# Designing a minibinder against an McjB C-terminal domain protein

The target was a Pseudomonadota protein containing the C-terminal domain of McjB, the microcin J25-processing protein. The sequence used may represent just one domain.

Target sequence: MPGPEAILIRKWRAWRRLPAPVRALFVPTWCLLGGARLATLLLPFRRLAPHLGKHLGNTAFSPLLAPGQVARAAQIGQVVELAARYAPWRARCHEQAIVARVWLGGFKIPYVLYYGVGKGMDGTLQAHAWVCAGPVNVTGGDSWAEFTVVGAFFGPG

Starting binder, 85 residues: MKKYKLSPEQLKVIDILFYYIDLFYGENEEDPDFFIKVLAKFFKNLSVEDLREFFRKNVKKKSYEERKEKFIDFLENKGGLYIFQ

Modelled complex:
Amino acid sequence: MPGPEAILIRKWRAWRRLPAPVRALFVPTWCLLGGARLATLLLPFRRLAPHLGKHLGNTAFSPLLAPGQVARAAQIGQVVELAARYAPWRARCHEQAIVARVWLGGFKIPYVLYYGVGKGMDGTLQAHAWVCAGPVNVTGGDSWAEFTVVGAFFGPG
Amino acid sequence: MKKYKLSPEQLKVIDILFYYIDLFYGENEEDPDFFIKVLAKFFKNLSVEDLREFFRKNVKKKSYEERKEKFIDFLENKGGLYIFQ
């Protein structure tokens, strides 16, 4: 079993191999996930909803992106997933979608944030949140196929 | 009431669904039939007609939070042990 030093060296090497833009966004993303977790704990959805974008109802919409926007959206997805992995608090699809929306809005990249409902593996009622920016599945992976879209928010408009 | 039988994850889903159902009943005066049908899929002993009657009777009677609380109570009382399979 490797010791603590061997694990840290391995993680440092992995860190160095990340694209520079992803490394630059990591610490702010980690902090934003904390803020998103606090918001999801303290606020009902009614108070969160105005901050997610403008309503699209339950329709899908995918505006065209410039190639640089596609690349940036992919970097945002990468850093959100990575920061969520190392967060000491819960950072699931809802929190990740919120943080992705914040970055995409800040970089002025068009996005749609979706909420869907479905049955979980145990048959219970579940919600999922995911974010798309043109062809990029920024957060939420491809599990959206098992959910019925009940709401969508777009931005930055 | 601060303590519910529903799990925190389930309450989050209901929070989202109630937001949209309330929006469509309040803002557009349209039948939120889509959302009611979606919700009915997840409650074993709850009909679409029961949900329609609840929303029709309780729209805009009180604050949003009071209406949501009554909705959760309705689901727990009407659905019983079979809210989720």
């Amino acid at each position: 079993m490797p010791g603590p030093e061997a694990i840290l060296i391995r993680k440092w090497r992995a860190w160095r191999r990340l694209p520079a833009p992803v490394r630059a966004l990591f610490v702010p993303t980690w902090c934003l996930l904390g803020g998103a977790r606090l918001a999801t704990l303290l606020l009902p959805f009614r108070r969160l909803a105005p901050h997610l974008g403008k309503h699209l109802g339950n329709t899908a919409f995918s505006p065209l992106l410039a190639p640089g926007q596609v690349a940036r959206a992919a970097q945002i997805g990468q850093v959100v997933e990575l920061a969520a992995r190392y967060a000491p608090w819960r950072a699931r699809c809802h929190e990740q979608a919120i943080v992705a929306r914040v970055w995409l809005g800040g970089f002025k990249i068009p996005y749609v944030l979706y909420y869907g409902v479905g049955k979980g593996m145990d048959g219970t009622l579940q919600a999922h949140a995911w974010v798309c920016a043109g062809p990029v599945n920024v957060t939420g992976g491809d599990s959206w196929a098992e959910f019925t879209v009940v709401g969508a928010f777009f931005g930055p408009g | 009431m601060k303590k519910y039988k529903l799990s925190p994850e389930q309450l989050k889903v209901i929070d989202i669904l109630f937001y949209y159902i309330d929006l469509f009943y309040g803002e557009n005066e349209e039948d939120p039939d889509f959302f009611i049908k979606v919700l009915a899929k997840f409650f074993k002993n709850l009909s679409v007609e029961d949900l329609r009657e609840f929303f029709r009777k309780n729209v805009k009677k009180k604050s949003y939070e009071e209406r949501k609380e009554k909705f959760i109570d309705f689901l727990e009382n009407k659905g019983g042990l079979y809210i989720f399979q």

The target site combined helical residues (F45, R46, A49, H94), loop residues (P44, H55) and strands running through Y115–K119, G123–A127 and T148–F153. All structures and outcomes below were computed, and none was tested experimentally.

At the start, binder helix 1 laid V13, I16, L17, Y19 and Y20 across this site, while its D15 hydrogen-bonded to the backbone of target F45. Helix 2 placed F34, F35 and F42 against the strands, and helix 4 met target R46 through Y64 and E65. Each step modified the running best, which was initially this design.

## Step 1: D15P/Y19K/Y64T/Q85E

Relative to the running best, D15P/Y19K/Y64T/Q85E was predicted to bind far worse. The variant could not be placed reliably, so its contacts were unknown. Proline strains a helix and cannot supply D15's hydrogen bond to target F45, while lysine put a positive charge where Y19 had lain beside target R46. Threonine also shortened position 64, another neighbor of R46. Any of these could have hurt, and none was kept.

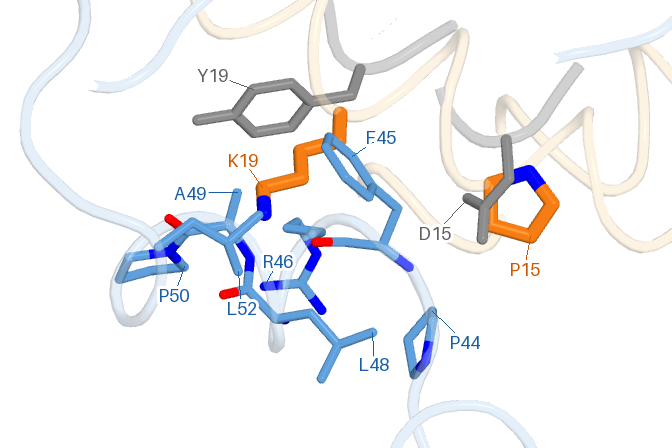
Y19K and D15P laid onto the earlier pose near target F45, R46 and A49, with old side chains gray, new ones orange and target residues blue. Dashes in these pictures mark polar contacts in a single prediction; a bond that most other predictions lack is treated as absent in the text.

## Step 2: D15N/F42W

Introduced into the binder, D15N/F42W lowered the predicted affinity and was discarded. Again, no dependable pose emerged. Asparagine removed the charge from the group bonding to the backbone of target F45, and tryptophan may have been too bulky for F42's place against target V117, G118, K119 and L125.

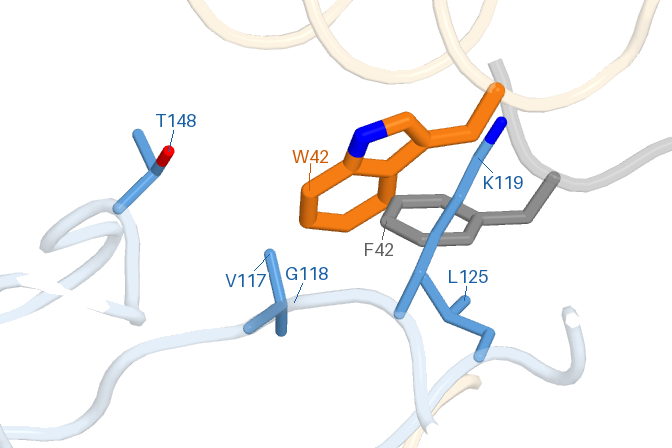
F42W beside target V117, G118, K119 and L125.

## Step 3: Y19W/Y20F/D31L/K60P

Relative to the running best, Y19W/Y20F/D31L/K60P was predicted to strongly favor complex formation. W19 kept the tyrosine's contacts with target F45, R46 and A49 and also reached F153. F20 retained target H55, G151 and F153 while adding F45, Y115 and V150.

A broader ring at 19 and a ring without a hydroxyl at 20 plausibly suited this largely nonpolar surface. Loop positions 31 and 60 made no steady target contact, although indirect effects could not be excluded. All four substitutions entered the running best.

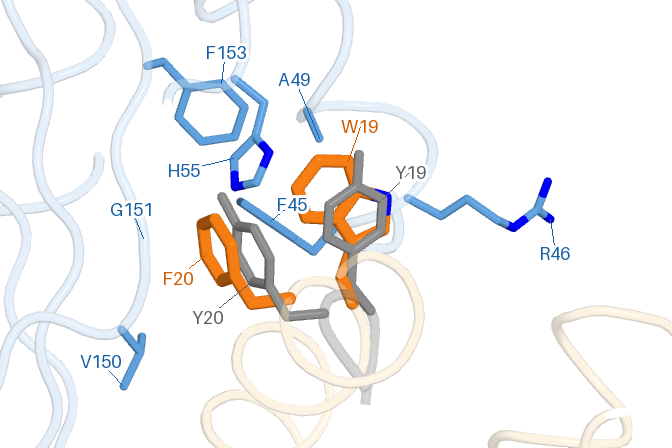
Y20F and Y19W among target F45, R46, A49, H55, V150 and F153.

## Step 4: I16L/F20W/L23N/I83A

I16L/F20W/L23N/I83A yielded a binder expected to grip the target far less firmly than the running best. Of F20's broad set of target partners, W20 held only V150, suggesting that the larger ring did not fit. N23 only grazed target H55, and binder F34 and F35 both lost target V150. L16 added that contact and A83 made a backbone hydrogen bond with target L125, but the set was rejected.

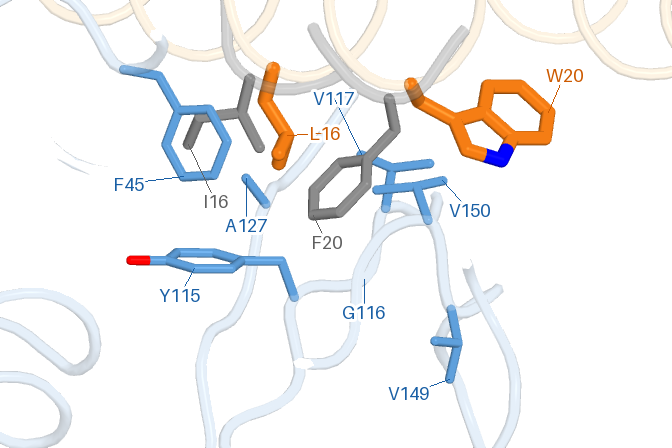
F20W and I16L near target F45, Y115, V117 and V150.

## Step 5: K12F/K62D

Under K12F/K62D, predicted binding was about the same. Binder position 12 traded a hydrogen bond to the backbone of target T40 for ring contact with target H94, possibly an even exchange. Loop position 62 had no steady partner before or after. The running best stayed as it was.

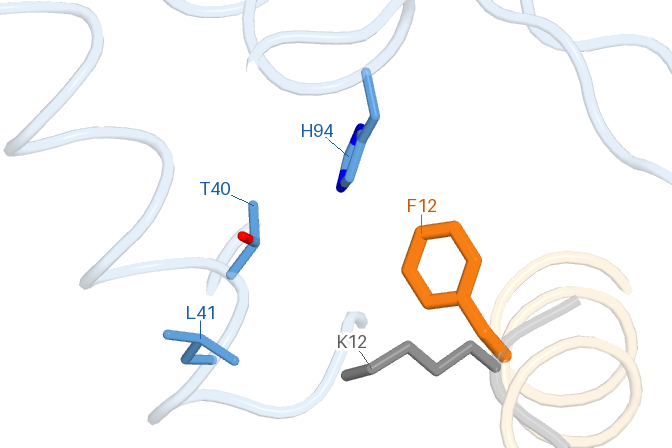
K12F with target T40, L41 and H94.

## Step 6: K12Q/L17M/E65Y/F84V

Relative to the running best, K12Q/L17M/E65Y/F84V was predicted to bind worse and was dropped. The binder shifted on the target. Y65 could not maintain E65's salt bridge to target R46, Q12 lost the bond to target T40, and binder D15 and I16 came away from target F45. V84 gave up target G123. M17 reached target V117 as well as V150, apparently too little compensation.

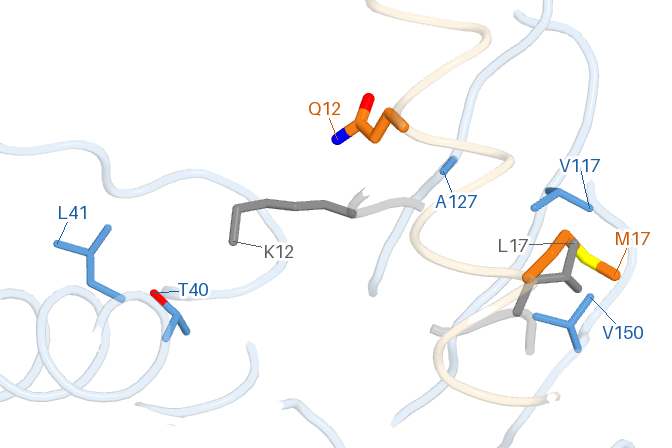
L17M and K12Q near target T40, V117, A127 and V150.

## Step 7: K12F/F35H

Introduced into the binder, K12F/F35H improved the predicted affinity, and both substitutions were carried forward. F12 gave up the bond to target T40 and rested against H94 and A127. H35 preserved the phenylalanine's contact with target V150 and added a hydrogen bond to its backbone.

Histidine can offer both a flat ring and a polar partner to an exposed strand. The neutral result in step 5 pointed toward F35H as the useful change, though K62D made that comparison imperfect.

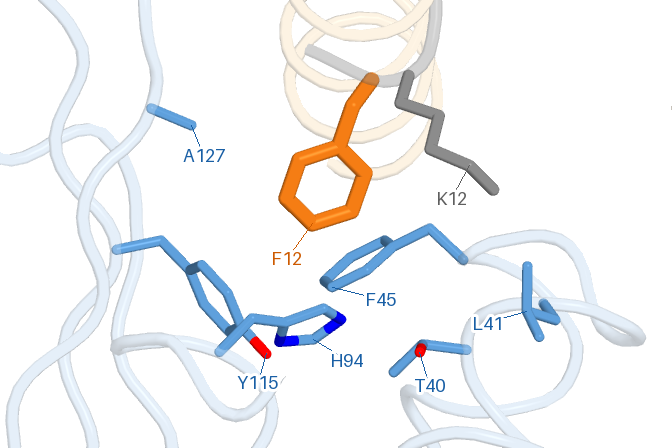
K12F near target T40, F45, H94 and A127.

## Step 8: V13I/H35N/V59F/Y64W

Relative to the running best, V13I/H35N/V59F/Y64W strongly disfavored complex formation in the prediction. I13 lost target V117 while keeping L125, Q126 and A127. N35 still bonded to the backbone of target V150 but lacked the ring contact. W64 stayed on target R46, and F59 had no steady partner. These modest changes did not fully explain so large a drop, and nothing was retained.

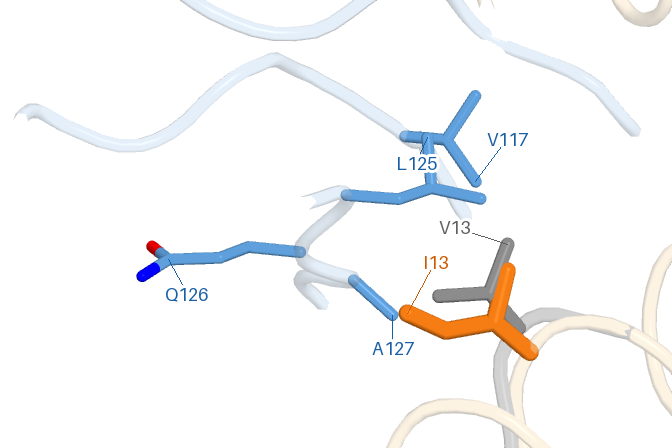
V13I against target V117, L125, Q126 and A127.

## Step 9: F18S/V38I

F18S/V38I yielded a binder predicted to hold the target less firmly than the running best, so it was set aside. The contacts gave no clear reason. I38 merely brushed target V117, T148 and V150, as valine had, and position 18 had no steady target contact. Losing F18 might have weakened the binder's own fold.

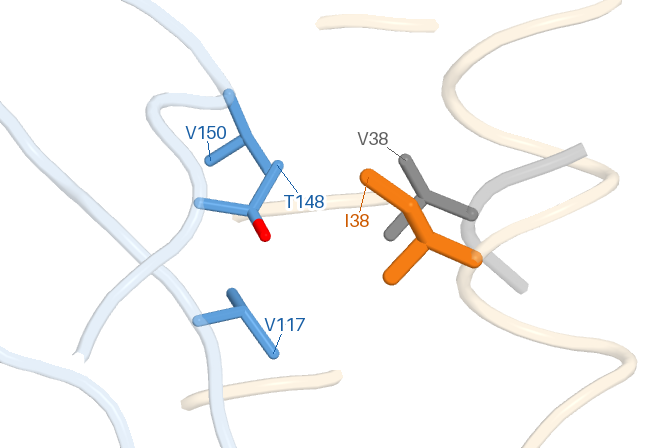
V38I beside target V117, T148 and V150.

## Step 10: Q10F/V13L/I16G/W19V

Under Q10F/V13L/I16G/W19V, predicted binding was far worse, with no trustworthy pose. Glycine removed the side chain that had met target F45 and Y115, and valine replaced the broad W19 ring. F10 and L13 added bulk at positions facing target L125. The combination probably disrupted much of helix 1's binding face and was abandoned.

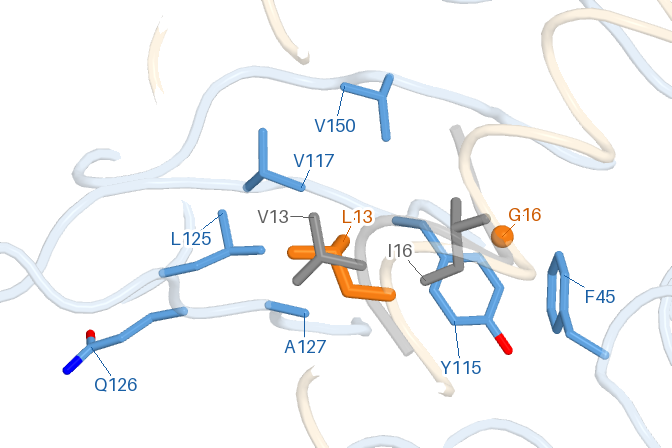
V13L and I16G near target F45, Y115, V117 and L125.

## Step 11: L17A/F34Y/E65D/Q85N

Relative to the running best, L17A/F34Y/E65D/Q85N was expected to bind worse. A17 scarcely reached target V150, and Y34 left target T148 and V150 to hydrogen-bond with the backbone of V149. D65 preserved the salt bridge to target R46, and the backbone of N85 bonded to target K119. The new polar contacts may not have repaid the lost nonpolar cover on V150. The running best was unchanged.

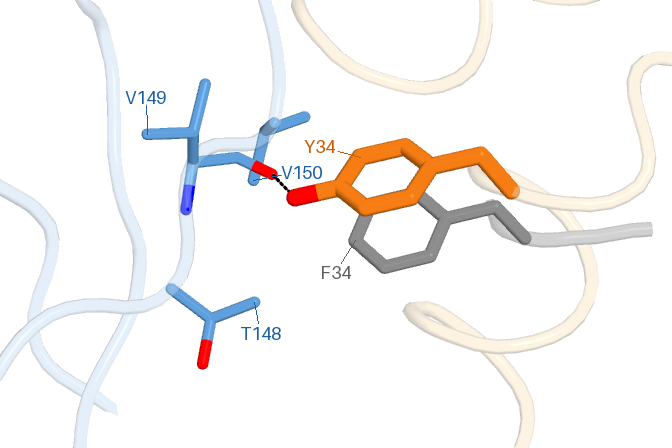
F34Y beside target T148, V149 and V150.

## Step 12: F12I/Y64R

Introduced into the binder, F12I/Y64R sharply compromised the predicted affinity and was rejected. I12 only skimmed target R90 and H94, where the ring had rested on H94 and A127. R64 contacted target P44 instead of R46, perhaps through repulsion between the arginines. Binder D15 and F20 also lost side-chain contact with target F45, although binder E9 gained a salt bridge to target R90.

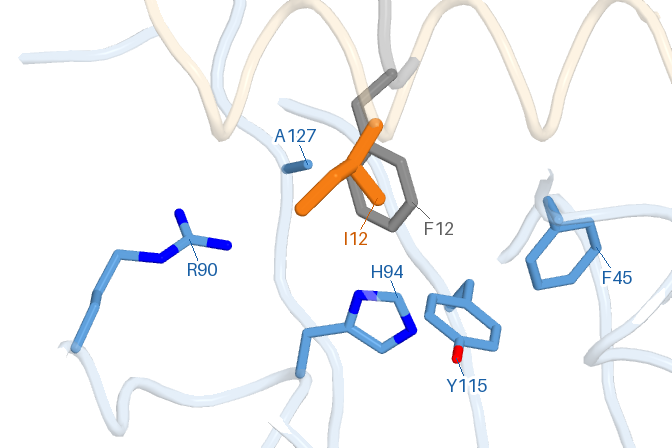
F12I near target R90, H94 and A127.

## Step 13: I16N/F42G/E65Q/Q85L

Relative to the running best, I16N/F42G/E65Q/Q85L was computed to strongly disfavor complex formation and was not kept. No convincing pose was found. Asparagine made the position facing target F45 and Y115 polar, glycine removed the ring beside target L125, and glutamine neutralized the partner of target R46. Several anchors were probably weakened together, leaving the role of L85 at the tail unclear.

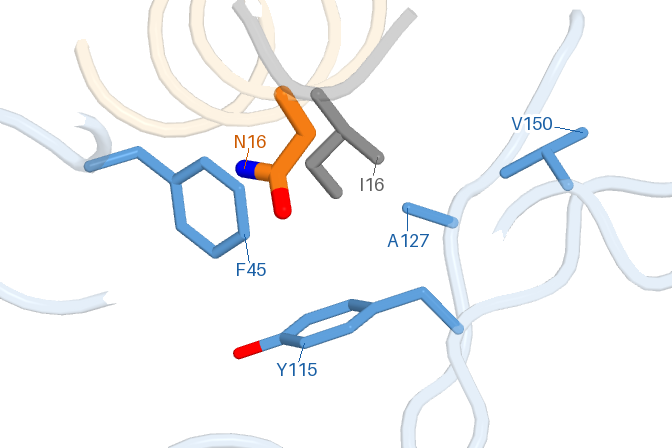
I16N near target F45, Y115, A127 and V150.

## Step 14: L23F/F42I

L23F/F42I yielded a binder with a looser predicted grip than the running best. F23 touched target H55 just as leucine had. I42 met target V117 and T148 in place of G118, K119 and L125, while binder H35 lost its hydrogen bond to target V150. Helix 2 may have seated less well with a branched side chain at 42. Neither substitution was kept.

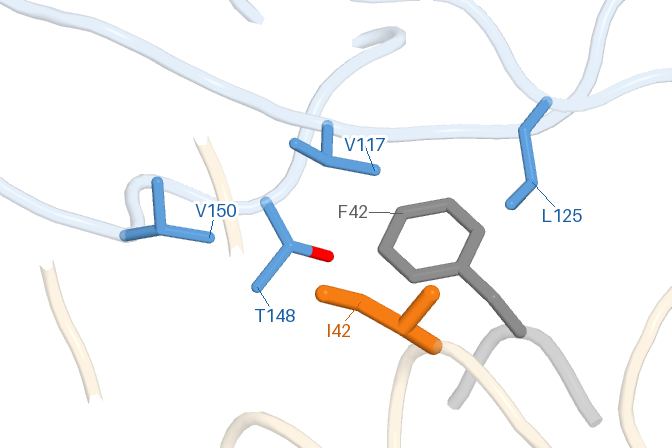
F42I with the old binder laid onto the new pose, near target V117, L125, T148 and V150.

## Step 15: V13Y/F34M

Under V13Y/F34M, modelled binding was far worse, and the pair was discarded. Y13 retained only target A127, losing V117, L125 and Q126, which suggested a space too tight for a ring. M34 kept target T148 but lost V150.

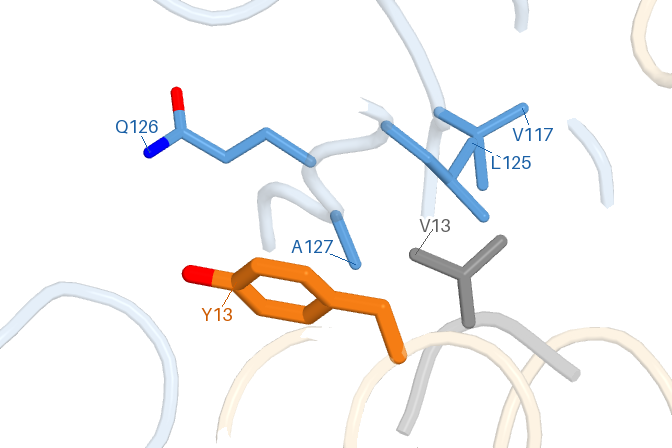
V13Y beside target V117, L125, Q126 and A127.

## Step 16: D15F/F42D

Relative to the running best, D15F/F42D was predicted to bind far worse and could not be positioned with confidence. Phenylalanine could not reproduce the hydrogen bond to the backbone of target F45, and aspartate put a charge where a ring had covered target L125. Both chemical mismatches were plausible causes, and the running best stood.

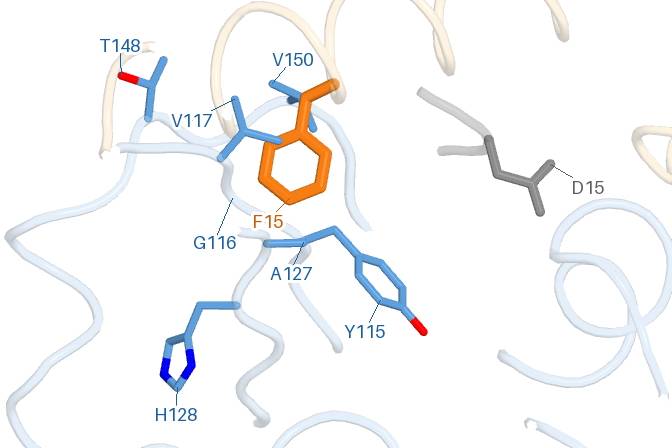
D15F laid onto the earlier pose, with target Y115, V117, A127, T148 and V150 drawn.

## Step 17: L23E/F34L/V38I/F54V

Introduced into the binder, L23E/F34L/V38I/F54V raised the predicted affinity and became the running best. L34 kept only target T148, while I38 now sat firmly against target V117 and T148. Since I38 had not done so in step 9, the smaller neighbor at 34 may have let it settle closer.

E23 only brushed target H55, which binder W19 now reached, and V54 had no steady target contact. Binder Y82 gained contact with target L125 and a hydrogen bond to its backbone. No single substitution could be credited.

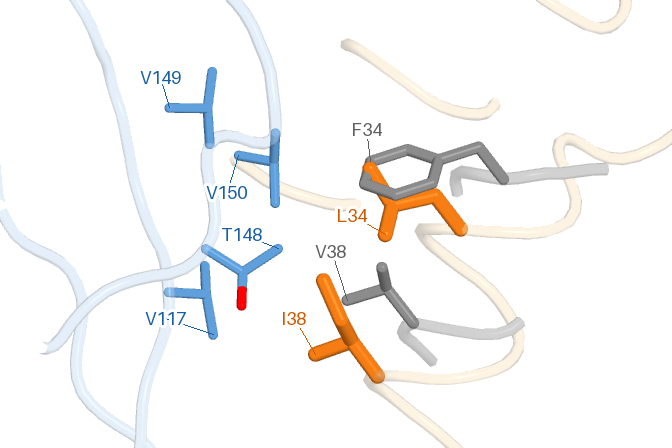
V38I and F34L against target V117, T148, V149 and V150.

## What this target wants from a binder

The best design combined steps 3, 7 and 17 and was predicted to bind far better than the start, with a confidently modelled interface.

Final sequence: MKKYKLSPEQLFVIDILFWFIDEFYGENEELPDLHIKILAKFFKNLSVEDLREVFRKNVPKKSYEERKEKFIDFLENKGGLYIFQ

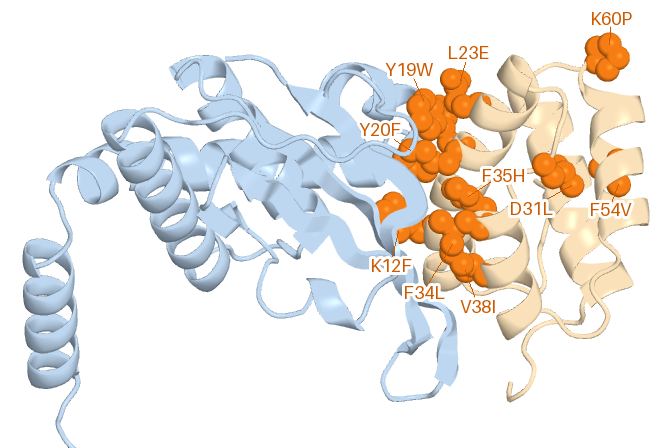
The final complex, with the target pale blue, the binder pale orange and side chains that differ from the start as orange spheres.

Because substitutions always came in groups, the preferences at individual positions remained inferences. On binder helix 1, the predictions favored a compact V13 against target V117 and L125–A127, with aliphatic I16 and L17 covering target F45, Y115, V117 and V150. They favored aromatic W19 and F20 around target F45, H55 and F153, and accommodated F12 against target H94.

On helix 2, the favored arrangement put nonpolar L34 and I38 by target T148, a hydrogen-bonding H35 ring at target V150, and F42 against target K119 and L125. Around this core, binder D15 and Y82 bonded to the target backbone at F45 and L125 respectively, while binder Y64 and acidic E65 engaged target R46.

The predictions disfavored variants that enlarged binder position 13, put tryptophan at 20, shrank 16, 17 or 19, or replaced D15, F42, Y64 or E65. Overall, they favored closely fitted nonpolar side chains, supported by hydrogen bonds to the target backbone and a negative charge beside target R46.